Biochemist: The target is dihydroneopterin aldolase, a folate biosynthesis enzyme, from Colibacter massiliensis. Its partner is a 78-residue minibinder.

Target: MDEILITGLTFQGYHGCLPEERKAPQPFIIDLALRLDLSAAAATDDLTNTVDYDKVCLITAAVVEGIPRNLIETVASSVCDALLREFAPLASVAVTLHKPQAPVRRNFSDIAVHMERVRHE

Starting binder: GMSEPFREALEELREHAEDPTVRALLEIAEEAARRPFSAEDMERIAANLEFLAEHLPGGSEEYRELALRLAREIVRSR

Predicted complex (target, then binder):
Amino acid sequence: MDEILITGLTFQGYHGCLPEERKAPQPFIIDLALRLDLSAAAATDDLTNTVDYDKVCLITAAVVEGIPRNLIETVASSVCDALLREFAPLASVAVTLHKPQAPVRRNFSDIAVHMERVRHE
Amino acid sequence: GMSEPFREALEELREHAEDPTVRALLEIAEEAARRPFSAEDMERIAANLEFLAEHLPGGSEEYRELALRLAREIVRSR
């Protein structure tokens, strides 16, 4: 099974439990790993045999920049669900969502959630 | 619940639901209508819909205008 990797998708958003997080945006960064069979696309040089990267990014943006959520886990799960729903060739989606400015009272380089959703059926 | 203009715009937007971008906008609007969001969150959702409608490719003036109408009605409903 092959992968398409999209890294460093950057958004400004209002996700979080604190009132300040709802009033001022902060950066959220998404890495995607999309698992599918790319052999037909590679053999035919045909866009219809793969997943359109522009549409993946647009759907991800709509999920991340659409509805403010309390938890980044909810955002990551929603991205997985939306991508599996919209792109039938995907066998699985893995999302890493980074919240580097999370309001934690400790020094850190990054806080992120990693979530994978495998297609059932 | 949501106004009649909101429901009308939602139904018109559904006529373009073969486009994944339109489906993404519909999901935002439908969740805003379905769940109890605070007034602050409703204002943010509406602003986000406006932004997405203006910055998503597709170019169709029709679905862009419908998304902007949905955003206005969300603000009115809060």
């Amino acid at each position: 099974m092959d992968e398409i990797l999209i890294t460093g998708l950057t958004f400004q958003g209002y996700h979080g439990c604190l009132p300040e997080e709802r009033k001022a945006p902060q950066p959220f960064i998404i890495d995607l790993a999309l698992r599918l069979d790319l052999s037909a696309a590679a053999a035919t040089d045909d866009l219809t045999n793969t997943v359109d990267y522009d549409k993946v990014c647009l759907i991800t943006a709509a999920v991340v920049e659409g509805i403010p959520r309390n938890l980044i886990e909810t955002v990551a799960s929603s991205v997985c669900d939306a991508l599996l729903r919209e792109f039938a060739p995907l066998a699985s989606v893995a999302v890493t969502l980074h919240k580097p400015q999370a309001p934690v009272r400790r020094n850190f380089s990054d806080i992120a959630v990693h979530m994978e959703r495998v297609r059932h059926e | 619940g949501m106004s009649e203009p909101f429901r009308e715009a939602l139904e018109e937007l559904r006529e373009h639901a073969e486009d994944p971008t339109v489906r993404a906008l519909l999901e935002i609007a439908e969740e805003a209508a379905r769940r109890p969001f605070s007034a602050e969150d409703m204002e943010r959702i509406a602003a986000n819909l406006e932004f997405l409608a203006e910055h998503l490719p597709g170019g169709s003036e029709e679905y862009r205008e419908l998304a902007l109408r949905l955003a206005r009605e969300i603000v009115r409903s809060r």

What is the site like?

Structural biologist: The target offers helical L58, I59 and A62, with loop residues Y14, G66, I67 and P68 and charged R22, K23, K55, E65, R69, R85 and E86. The binder meets it mainly through helices 2 and 3. All structures and outcomes here are computed, not measured.

Biochemist: Take P20V with R44P. Binder P20 grazes target K55, I59 and E86; R44 hydrogen-bonds to target Y14 and rests against it and P68.

Structural biologist: The design ranks far lower, with no reliable pose. Proline probably disrupts helix 3, though the two changes cannot be separated.

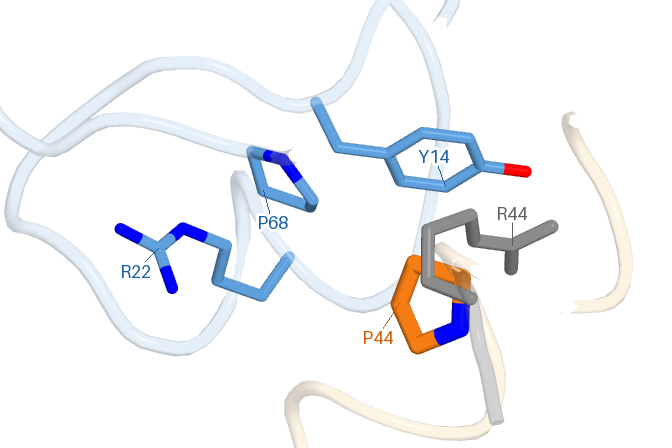
R44P beside target Y14, R22 and P68, with the old side chain gray, the new one orange and target residues blue. The close-ups each come from a single predicted structure, whose polar contacts are dashed; a bond that most other predictions lack is treated as absent in the text.

Biochemist: What about P20L with D19E? Binder D19, in a loop, has no lasting target contact.

Structural biologist: Predicted binding is improved, making this the current lead. L20 nestles against target K55, L58 and I59, while E19 makes no stable contact. Leucine plausibly covers that greasy patch better than proline, but neither change is tested alone.

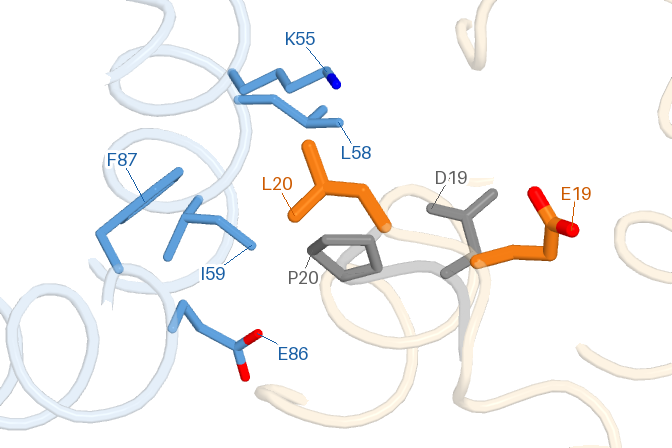
P20L and D19E with target K55, L58, I59 and E86.

Biochemist: Next come D41E, R44H, N48A and I74A. Binder D41 forms a salt bridge with target R22, and N48 hydrogen-bonds to the backbone of target E65 and G66. I74, in helix 4, has no steady contact.

Structural biologist: Together they are predicted to be strongly deleterious, leaving the pose uncertain. Losing N48's hydrogen bonds is one possible cause.

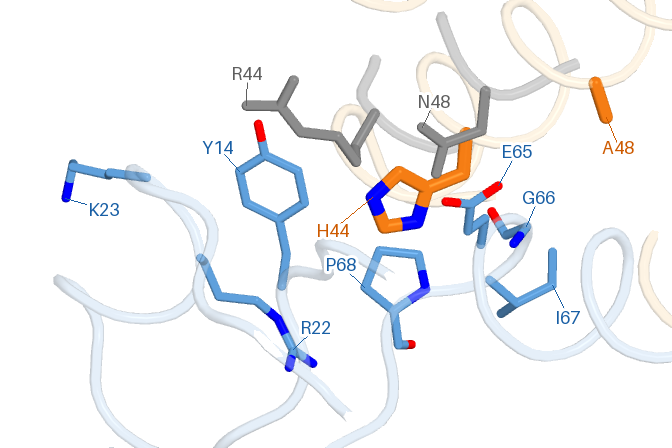
R44H and N48A overlaid on the lead's pose, near target Y14, E65 and G66.

Biochemist: And R44H alone, replacing the arginine against target Y14 and P68?

Structural biologist: Predicted binding is essentially unchanged, so the lead keeps arginine. Histidine still touches Y14 and hydrogen-bonds to target R22's backbone, perhaps trading one polar contact for another.

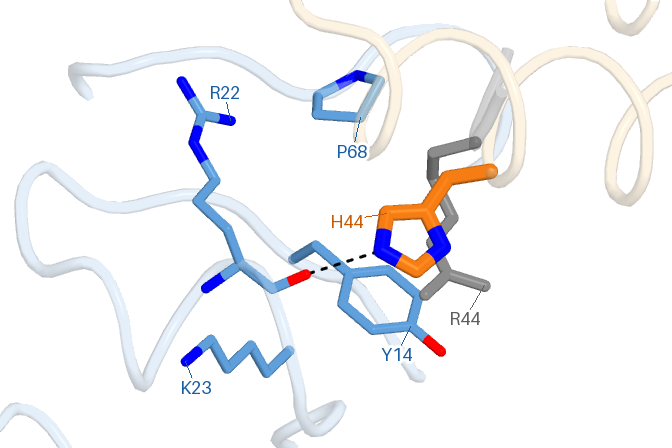
R44H with target Y14, R22 and P68.

Biochemist: Consider A24G with L52Y. Binder A24, in helix 2, touches target L58; L52, in helix 3, touches target A62.

Structural biologist: That ranks much lower, without a dependable pose. Glycine may loosen the helix, or tyrosine may bury its hydroxyl unpaired.

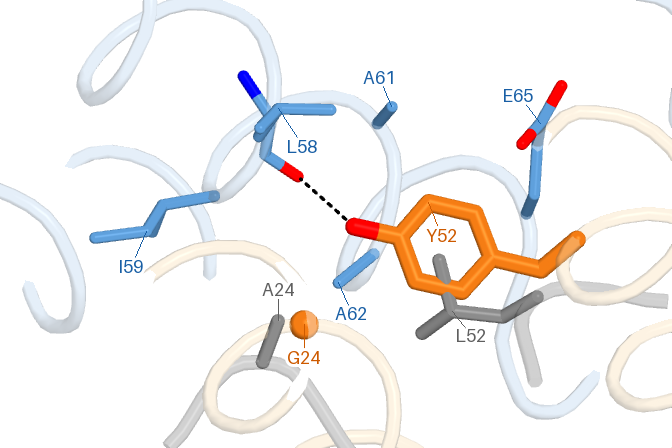
L52Y and A24G near target L58, A62 and E65.

Biochemist: How do L20F and A24D fare? Both old residues contact target L58, and L20 also reaches K55 and I59.

Structural biologist: Predicted binding is sharply reduced, and the placement is unreliable. A bulky ring or a charge could each fit this nonpolar patch poorly.

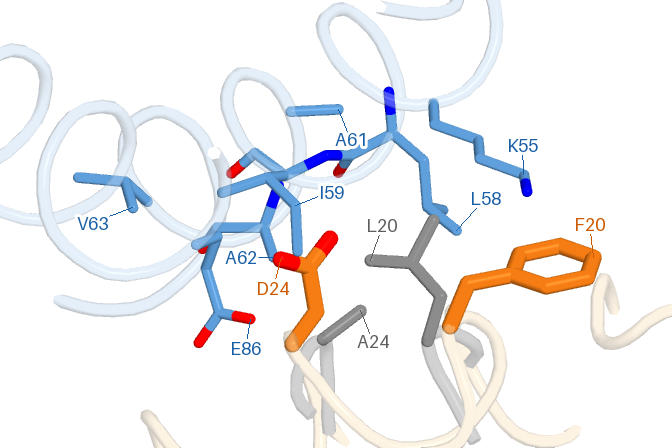
L20F and A24D overlaid on the lead's pose, near target K55, L58 and I59.

Biochemist: What of N48D, changing the amide bonded to the backbone of target E65 and G66?

Structural biologist: It ranks far lower, with no convincing pose. Aspartate has asparagine's shape but cannot donate hydrogen bonds, and it would put negative charge near E65.

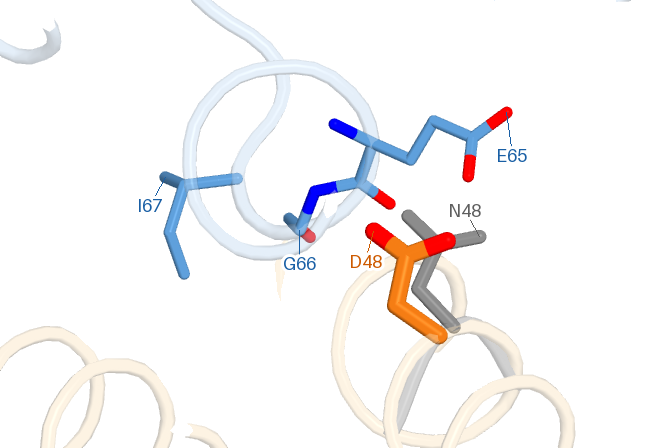
N48D overlaid on the lead's pose, beside target E65 and G66.

Biochemist: Now L20I with F37D. L20 sits on the target's L58 patch, and binder loop residue F37 leans on target I67.

Structural biologist: The pair is predicted to be highly deleterious, and the pose is in doubt. Aspartate would strip nonpolar cover from I67, though isoleucine's branching may also matter.

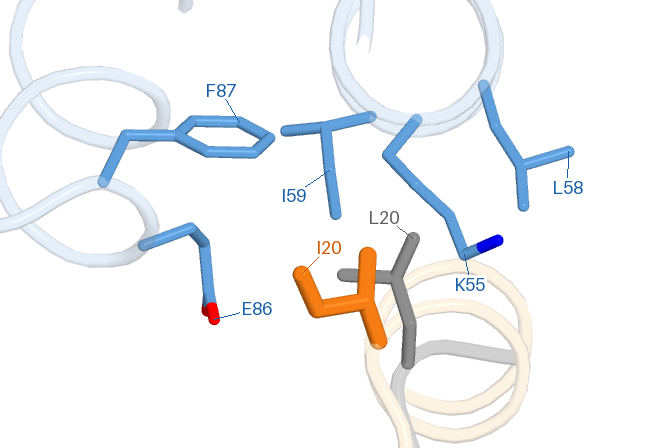
L20I with target K55, L58 and I59.

Biochemist: Suppose the arginine on target Y14 and P68 becomes tyrosine, R44Y.

Structural biologist: Predicted binding is greatly reduced. Tyrosine touches target Y14 and R22 and hydrogen-bonds to R22's backbone, but leaves P68. Histidine alone makes similar contacts without penalty, so these don't explain the drop.

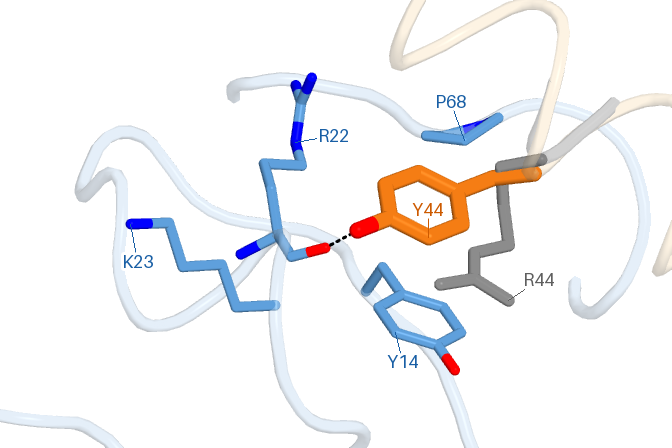
R44Y with target Y14, R22 and P68.

Biochemist: And R44V with N48W, replacing the hydrogen-bonding partners of target Y14 and the E65–G66 backbone?

Structural biologist: This ranks far below the lead, with no settled pose. Valine cannot supply a side-chain hydrogen bond, and tryptophan may crowd the target backbone.

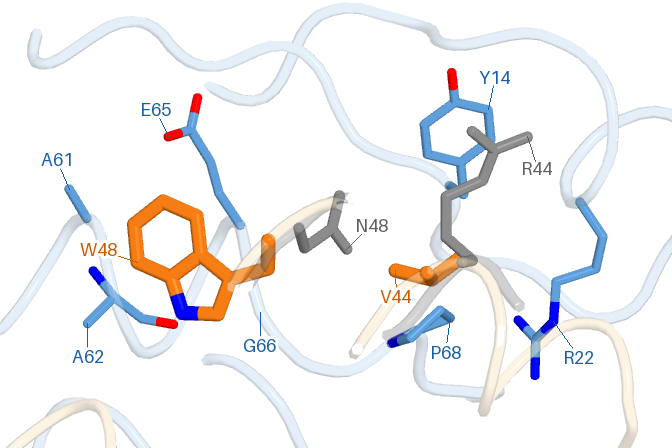
N48W and R44V overlaid on the lead's pose, near target Y14, E65 and G66.

Biochemist: What does L52F do, where leucine meets target A62?

Structural biologist: It is predicted to be neutral and isn't kept. The ring reaches target L58, A61 and A62, so there seems to be room, but wider contact brings no clear gain.

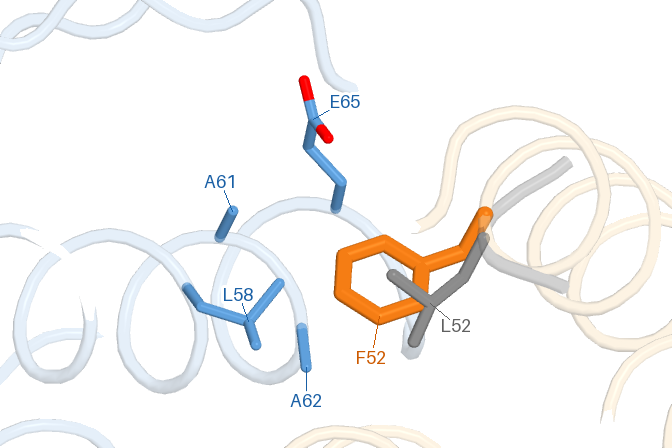
L52F with target L58, A61 and A62.

Biochemist: Take T21F with A24F. In helix 2, binder T21 brushes target L58 and A24 lies against it.

Structural biologist: Predicted binding is much reduced, and no trustworthy pose emerges. The added rings may hold the helix off the target.

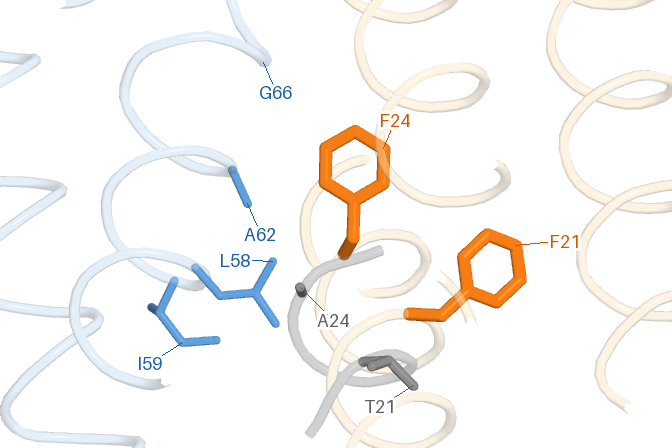
A24F and T21F overlaid on the lead's pose, near target L58, I59 and A62.

Biochemist: How about I28W? That helix 2 isoleucine sits on target G66.

Structural biologist: The design ranks far lower, its pose unresolved. Glycine allows a close approach, which probably leaves too little space for tryptophan.

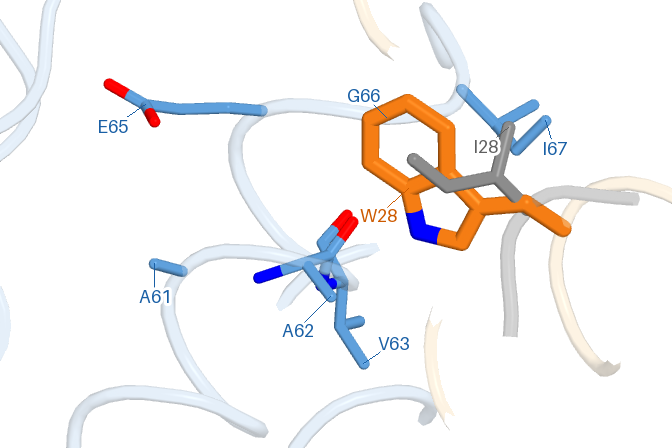
I28W overlaid on the lead's pose, near target A62, G66 and I67.

Biochemist: Then R23F with R44M. Binder R23 forms a salt bridge with target E86, and R44 bonds to target Y14.

Structural biologist: These are predicted to be severely deleterious, with no credible pose. Both remove a polar partner and a positive charge; either could be responsible.

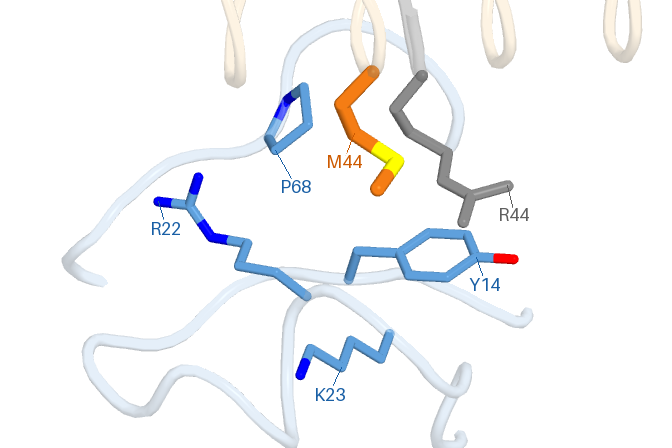
R44M with target Y14, R22 and P68.

Biochemist: What happens with A24R, at the alanine touching target L58?

Structural biologist: It ranks much lower and cannot be placed reliably. A long, charged side chain likely suits these nonpolar surroundings badly.

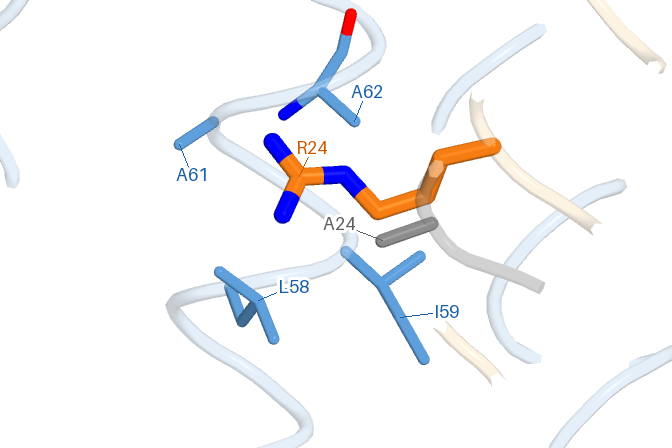
A24R with target L58, I59 and A62.

Biochemist: And R7H? Binder R7, in helix 1, has no persistent target contact.

Structural biologist: Predicted binding is improved, and this becomes the current lead. H7 makes no steady contact either. Elsewhere, binder L20, L52 and L56 gain contact with target E86, E65 and L58 respectively, while binder R23, A24 and E27 lose some packing. The contacts give no clear reason for the gain.

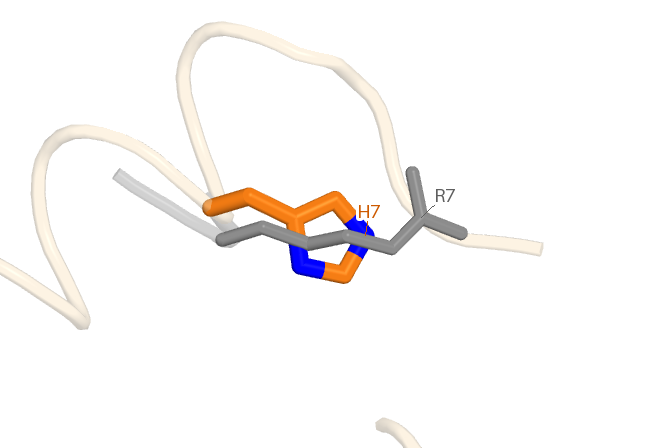
R7H, with no target residue close enough to draw.

Biochemist: Consider A24L, R44H, F51R and H55R. Binder A24 now only skims target L58, I59 and A62, and R44 meets target Y14 and P68. In helix 3, F51 grazes target E65, while H55 lacks a steady contact.

Structural biologist: The combination ranks higher and becomes the current lead. L24 fits against target L58, I59 and A62, and R51 forms a salt bridge with target E65. R55 lies along target L58, which binder L56 and P57 release. H44 contacts target Y14 and P68 and hydrogen-bonds to R22's backbone. Fuller nonpolar packing and the new charge pair are plausible reasons, but no single change can take the credit.

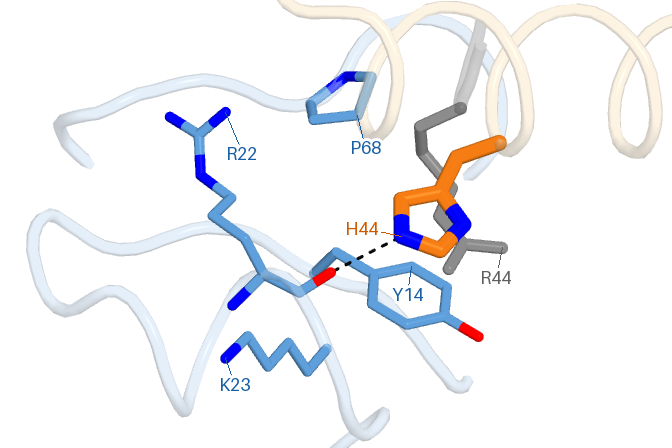
R44H with target Y14, R22, K23 and P68.

Biochemist: Which design is best overall?

Structural biologist: That one, carrying R7H, D19E, P20L, A24L, R44H, F51R and H55R. It ranks far higher than the start, with a confidently predicted interface.

Final binder: GMSEPFHEALEELREHAEELTVRLLLEIAEEAARRPFSAEDMEHIAANLERLAERLPGGSEEYRELALRLAREIVRSR

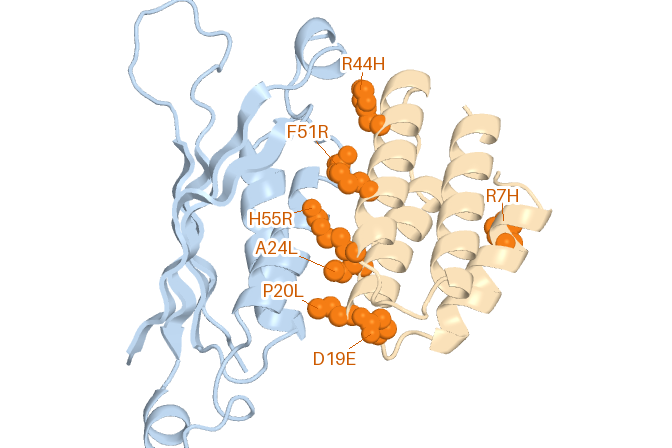
The final complex, target pale blue and binder pale orange, with side chains that differ from the start as orange spheres.

Biochemist: So what does this target want from a binder?

Structural biologist: The predictions favor a nonpolar center: leucines at binder 20 and 24 over target L58 and I59, leucine or phenylalanine at 52 on target A62, and binder I28, F37 and I45 along the target's G66–P68 loop. They favor asparagine at 48 for backbone hydrogen bonds, and histidine or arginine at 44 beside target Y14. Around these, binder R23, E27, E31, D41 and R51 pair with target E86, R85, R69, R22 and E65 respectively, though those salt bridges are not tested singly.

Single changes argue against arginine at 24, tryptophan at 28, tyrosine at 44 and aspartate at 48. Combined changes more tentatively warn against proline or glycine within the contacting helices, aromatic rings at 20, 21 or 24, and acidic side chains on the nonpolar patches.